User: The target is a bacterial GNAT superfamily N-acetyltransferase.

Target sequence: MRIRPAVASDAPAVRGCAEAAYARYVAAIGRRPAPMDTDVATAIAADQIHVAELEGTVAGYLHINPAGDELLLDAVAVLPEFAGEGIGKALIRFAEDEARRLGLGWVRLYTNAKMVENVAIYPHLGYVETGRRRDEGYDRVFFEKRIPRRDY

Starting binder: DYAIYMFFQGDNYVLIEMPDDRRIRKYGKKIFLFMAKLARSGGRLSEEDREALRRDLEALLEYLEKNGIEVSPEDLEKLRSLLRSV

The two are predicted to dock like this:
Amino acid sequence: MRIRPAVASDAPAVRGCAEAAYARYVAAIGRRPAPMDTDVATAIAADQIHVAELEGTVAGYLHINPAGDELLLDAVAVLPEFAGEGIGKALIRFAEDEARRLGLGWVRLYTNAKMVENVAIYPHLGYVETGRRRDEGYDRVFFEKRIPRRDY
Amino acid sequence: DYAIYMFFQGDNYVLIEMPDDRRIRKYGKKIFLFMAKLARSGGRLSEEDREALRRDLEALLEYLEKNGIEVSPEDLEKLRSLLRSV
């Protein structure tokens, strides 16, 4: 398994992955999760998307955005066909390594409160819940993890 | 619990709702990799790979039927369409 920057030809695979990974939450949330409506082509062109490639094909993706002293983790999605193989954890670890490479002090994210699997998982990965609030019409849970900077 | 599985077909993809079940995921992964290879190669698979893909699709369909697993008629037809394209 290899994590690499997405290229333009990955856009259909990334879109399909987002549809497959997030569709199950539409009923519980009452609207489409934001990642399902992301302009994937623009995000790829902005170098914001990485893919987990397995045997020459996309099994999952990571959408990240550096801002100030933090790396925003906008989406992590893995196809159900590849669930339970540690790909999601590897993508999140890649985001943390990228934050370290860029000298950013934090990885920050939010997830919908109805995505109970996500809410349960981030504490086990060393993230700290910082709040819950209604934001952009979604009930969101916010998390962060400190990325130690290299001392001089 | 149900999940949405994605398979490449030509220049497009299909989404098929099936249970979040370990055996379905295992078949789904094998079929996914073959369908992705088929799409990348412009429709060219070795006869060995083509037979393996056909067998995996047949096995998944048999598993669904044998175990009385509810899949919508529309989604079953998508699986059968994948099989016919092999």

Expert: All structures and binding effects here are computed, and would need experiments to confirm them.

User: What does Phe32Asn, in the binder's first helix, do?

Expert: Computed binding is about unchanged, so the starting design remains the current lead. Phe32 rests against target Thr57, Leu79 and Phe82. Asn32 keeps Phe82, loses Leu79 and hydrogen-bonds to Thr57, while binder Tyr13 and Leu33 gain contacts with target Pro12 and Thr57, respectively. These gains may offset the lost ring.

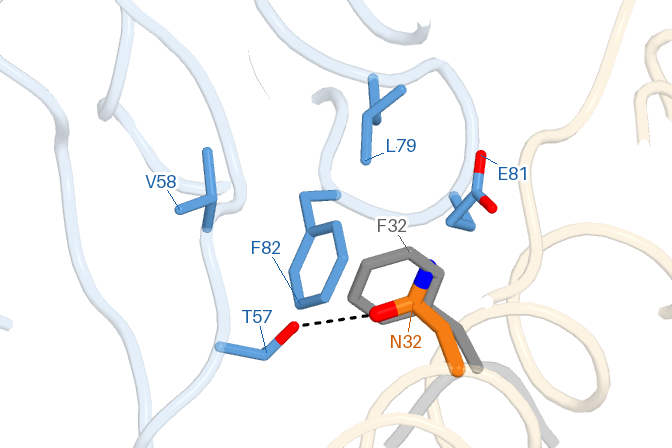
Phe32Asn, with the old side chain gray, the new one orange, and target Thr57, Leu79, Phe82 and neighbors blue. Dashes in these pictures mark polar contacts in a single prediction; some don't hold up in repeat predictions, and the text doesn't count them.

User: And Tyr5Phe, in the first strand?

Expert: The predicted effect is negative. Tyr5 lies against target Pro80 and Glu81, but with Phe5 the binder cannot be placed reliably. Only the hydroxyl is removed, which suggests that this polar group matters.

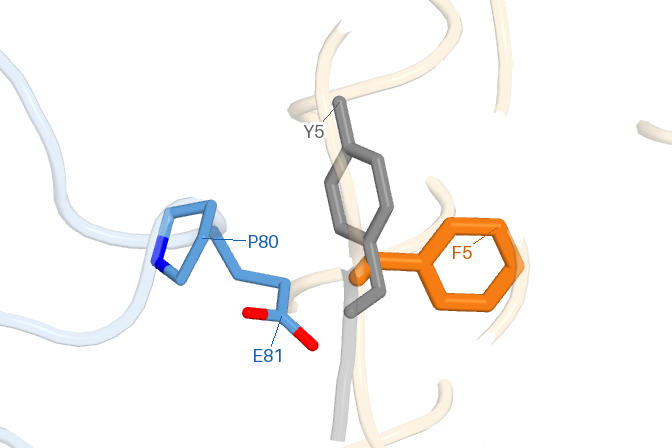
Tyr5Phe beside target Pro80 and Glu81.

User: What about Phe7Arg, on the same strand?

Expert: It scores below the current lead. Phe7 only grazes target Glu81, yet the variant has no dependable binding mode. The ring might support the binder's own fold.

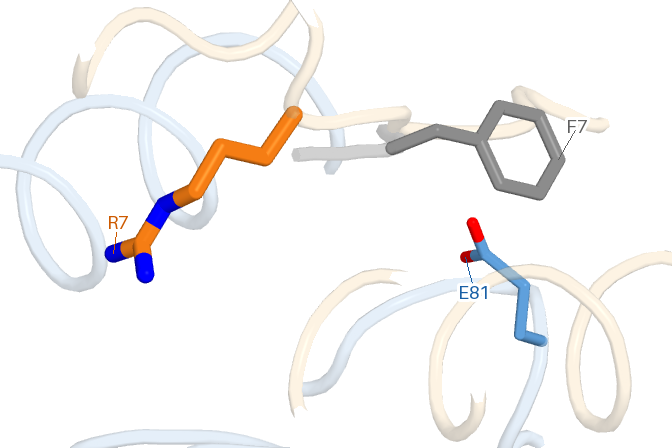
Phe7Arg near target Glu81, with the variant laid onto the lead's pose.

User: How does Leu33Pro fare in the first helix?

Expert: It is predicted to weaken binding. Leu33 contacts target Glu55 and Phe82, whereas the variant's placement is uncertain. Proline lacks a backbone NH and probably disturbs the helix.

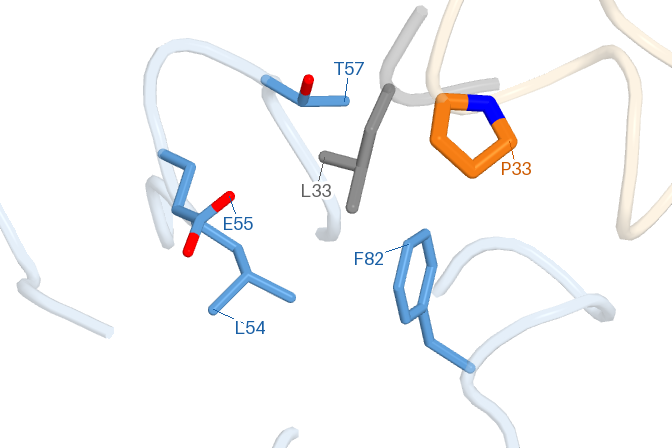
Leu33Pro with target Leu54, Glu55, Thr57 and Phe82.

User: What happens with Tyr5Trp?

Expert: It ties with the current lead in silico and is not kept. Trp5 retains target Glu81 but loses Pro80. Binder Tyr2 reaches target Arg24, and binder Arg25 takes over from Lys29 against target Glu81. Another large ring bearing a polar group seems acceptable here.

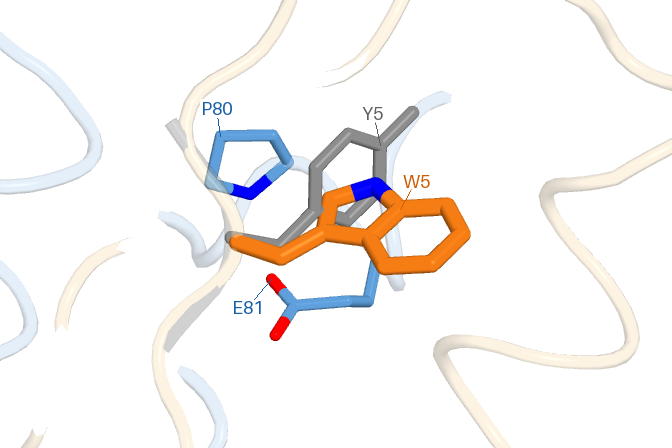
Tyr5Trp beside target Pro80 and Glu81.

User: And Ile4Asn, in the first strand?

Expert: Computed binding goes up sharply, and this variant becomes the current lead. Asn4 touches the same target helix residues as Ile4, Ala20 and Ala23, while binder Leu15 gains contact with target Ala20. A polar side chain may settle more comfortably here, but the contacts do not explain so large a gain.

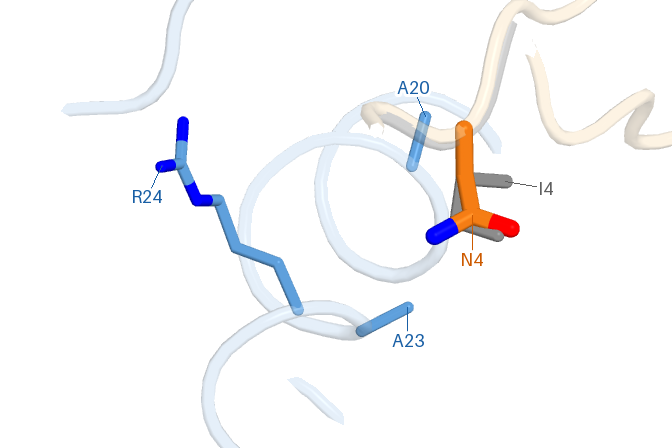
Ile4Asn with target Ala20, Ala23 and Arg24.

User: What does Gly28Ala do in the first helix?

Expert: The predicted effect is positive, so the current lead now carries Asn4 and Ala28. Both glycine and alanine merely brush target Glu81, though binder Arg25 gains contact with it. Alanine favors helices more than glycine does and may steady this one.

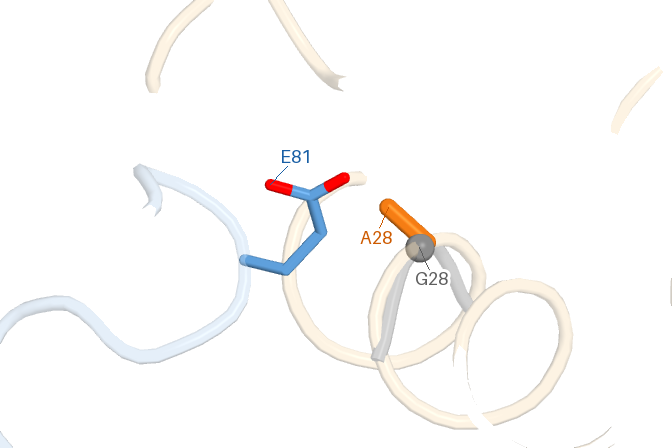
Gly28Ala near target Glu81.

User: How about Phe7Tyr?

Expert: This variant underperforms in silico. Phe7's faint touch on target Glu81 gives way to no consistent contact. Binder Leu15 also loses target Glu19, and binder Arg25 loses target Glu81 and Ala83. Together with the arginine result, this suggests that position 7 prefers a nonpolar side chain.

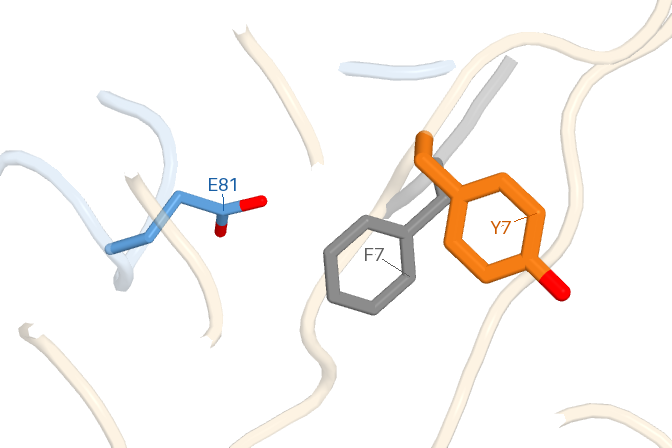
Phe7Tyr near target Glu81.

User: And Ala3Leu, in the first strand?

Expert: The predicted effect is neutral, so Ala3 stays. Leucine keeps alanine's contact with target Pro80 and adds Arg24, but binder Arg25 loses target Glu81 and Ala83. These changes may cancel out.

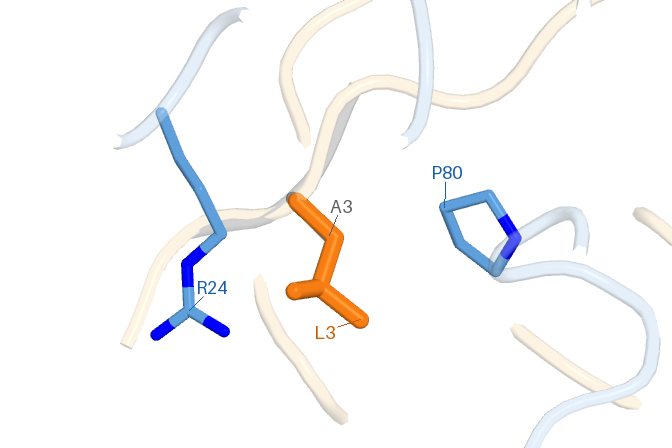
Ala3Leu with target Arg24 and Pro80.

User: What follows from Arg40Met, in the first helix?

Expert: Computed binding goes down steeply. Arg40 lies against target Gly56 and hydrogen-bonds to its backbone. The variant docks differently, with Met40 against target Gly84, Glu85 and Gly86. Methionine's side chain cannot donate that hydrogen bond, which may help orient the binder.

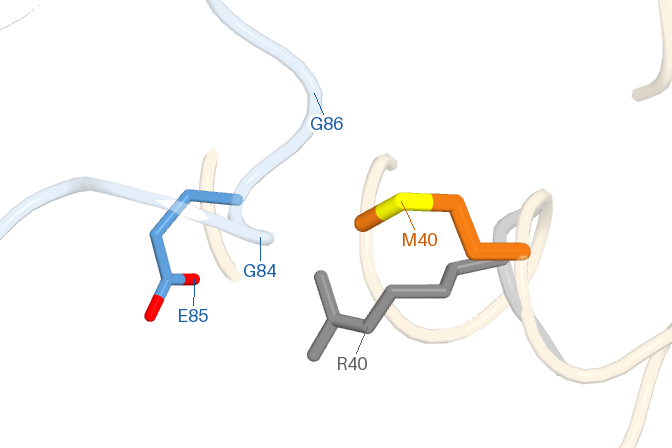
Arg40Met with target Gly84, Glu85 and Gly86, the old binder laid onto the new pose.

User: And Lys29Tyr, in that helix?

Expert: It scores far below the current lead. Lys29 contacts target Glu81, Phe82 and Glu85, forming a salt bridge with Glu85. With Tyr29, no reliable complex emerges, plausibly because a bulky neutral ring cannot complement this acidic loop.

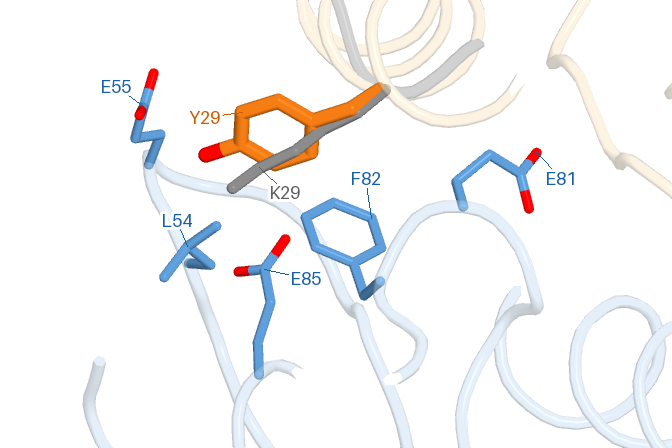
Lys29Tyr near target Glu81, Phe82 and Glu85, with the variant laid onto the lead's pose.

User: What does Ala3Glu do?

Expert: This replacement is predicted to weaken binding. Glu3 keeps the contact with target Pro80 and adds a salt bridge to target Arg24, so the contacts alone do not explain the decline. Stripping water from the charge may cost more than the pairing returns.

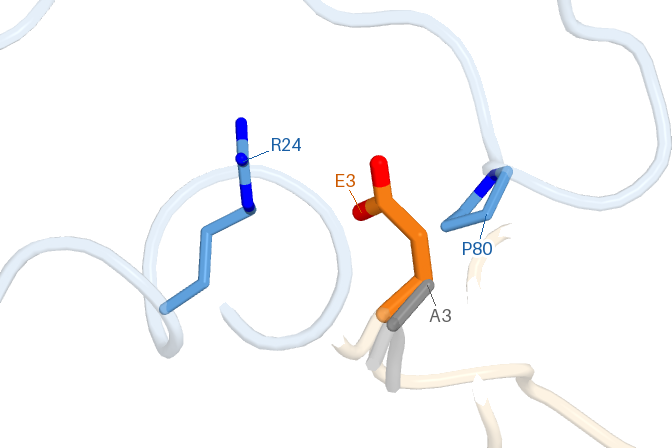
Ala3Glu with target Arg24 and Pro80.

User: How does Tyr13Lys fare in the second strand?

Expert: Computed binding goes down. Tyr13 covers target Gly16, whereas Lys13 hydrogen-bonds to the backbone of target Pro12. Binder Phe8 loses target Ala13, binder Ala28 replaces Arg25 against target Glu81, and binder Asp1 nears the like-charged target Glu117. A flat ring probably suits the helix surface at glycine better than a flexible chain.

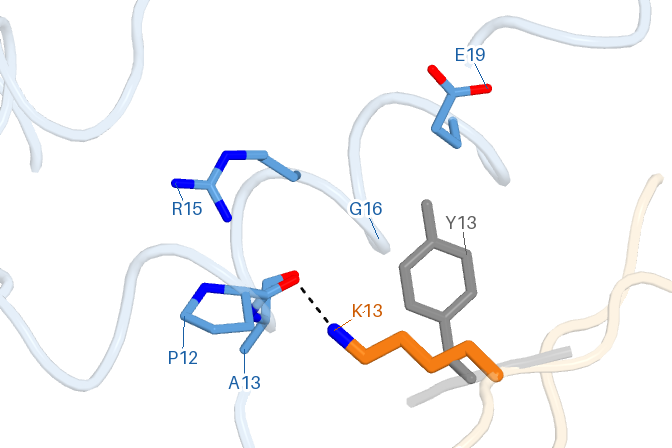
Tyr13Lys with target Pro12, Ala13 and Gly16.

User: What about Tyr5Val?

Expert: The predicted effect is strongly negative. Tyrosine's contacts with target Pro80 and Glu81 give way to an uncertain placement. Valine has neither a ring nor a polar group, and the replacements here suggest that both count.

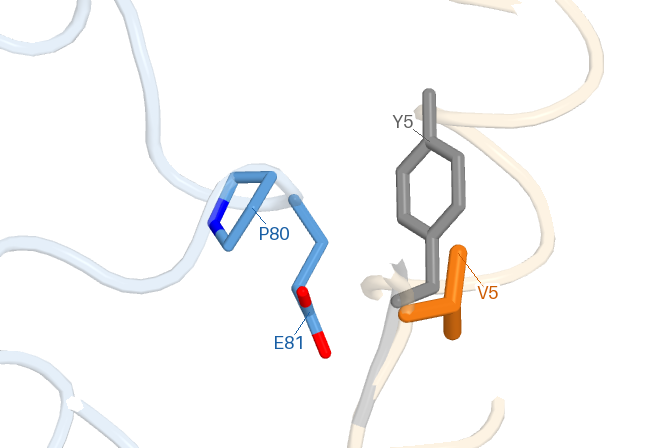
Tyr5Val beside target Pro80 and Glu81.

User: And Ala36Arg, in the first helix?

Expert: It underperforms badly in silico. Ala36 sits against target Thr57, which Arg36 hardly reaches. Binder Arg25 and Leu33 also lose target Glu81 and Phe82, respectively. The long, charged side chain may keep the helix from seating closely.

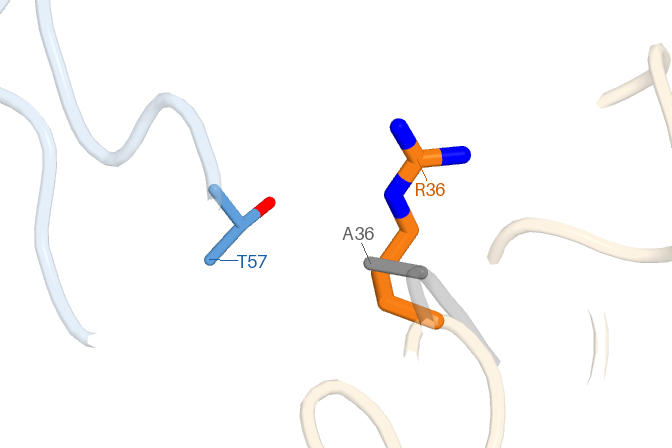
Ala36Arg near target Thr57.

User: What happens with Phe32His?

Expert: It is predicted to strengthen binding and joins the current lead. His32 gives up phenylalanine's contact with target Leu79, keeps Thr57 and Phe82, and adds Glu81, hydrogen-bonding to both Thr57 and Glu81. Binder Leu33 also gains target Thr57. Histidine seems to combine ring packing with polar bonding, whereas asparagine, in the starting design, trades one for the other.

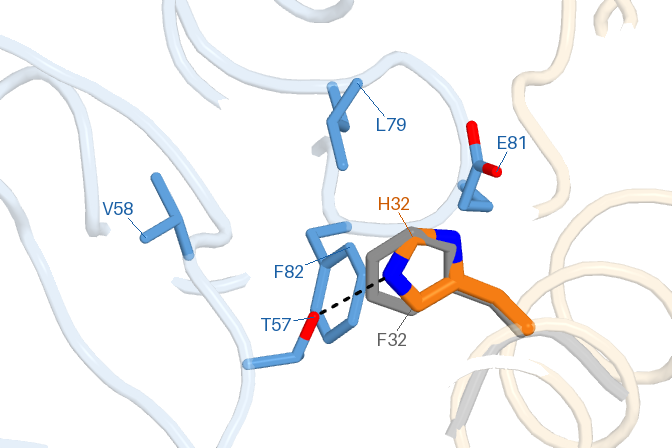
Phe32His with target Thr57, Leu79, Glu81 and Phe82.

User: And Arg25Trp, in the same helix?

Expert: It scores far below the current lead. Arg25 skims target Pro80, Glu81 and Ala83, while Trp25 settles against Ala83 alone. Losing a positive charge near Glu81 may matter, though such light contacts leave the size of the drop unexplained.

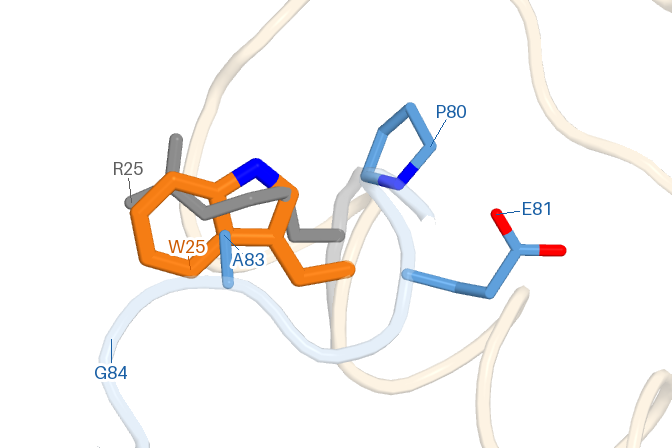
Arg25Trp with target Pro80, Glu81 and Ala83.

User: Which design ranks highest, and what does this target want from a binder?

Expert: The design carrying Ile4Asn, Gly28Ala and Phe32His ranks highest. It far outperforms the start in silico, with a confidently predicted interface.

Its sequence: DYANYMFFQGDNYVLIEMPDDRRIRKYAKKIHLFMAKLARSGGRLSEEDREALRRDLEALLEYLEKNGIEVSPEDLEKLRSLLRSV

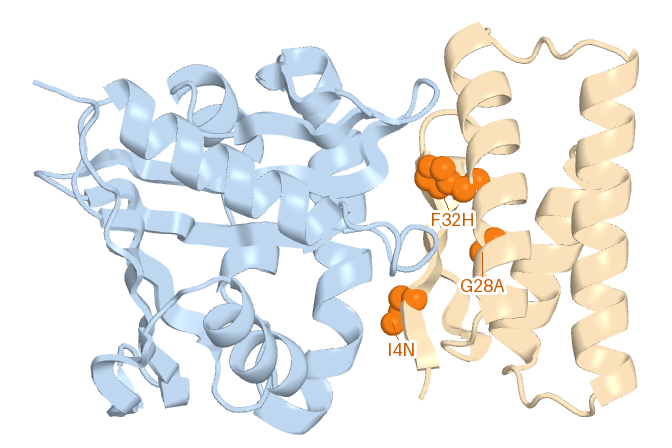
The final complex, with the target pale blue, the binder pale orange, and the side chains from Ile4Asn, Gly28Ala and Phe32His as orange spheres.

The predictions favor a binder whose strands meet the target helix from Ala13 to Ala23 and the loop around Glu81. On the binder, that means asparagine over isoleucine at position 4, tyrosine or tryptophan at 5, phenylalanine at 7, tyrosine at 13, and uncharged alanine or leucine at 3. Binder Met6 forms a backbone hydrogen bond with target Glu81, and binder Phe8 and Leu15 add packing, though no variant tests these positions.

In the binder's first helix, the predictions favor positive Arg25 and Lys29 near the acidic loop, alanine at 28 and 36, and nonpolar Leu33 against target Phe82. They also favor a hydrogen-bonding ring, His32, linking target Thr57 and Glu81, and binder Arg40 bonding to the backbone of target Gly56.

They disfavor proline at 33, arginine at 36, glutamate at 3, lysine at 13, added polarity at 7, phenylalanine or valine at 5, and the neutral replacements tried at 25, 29 and 40.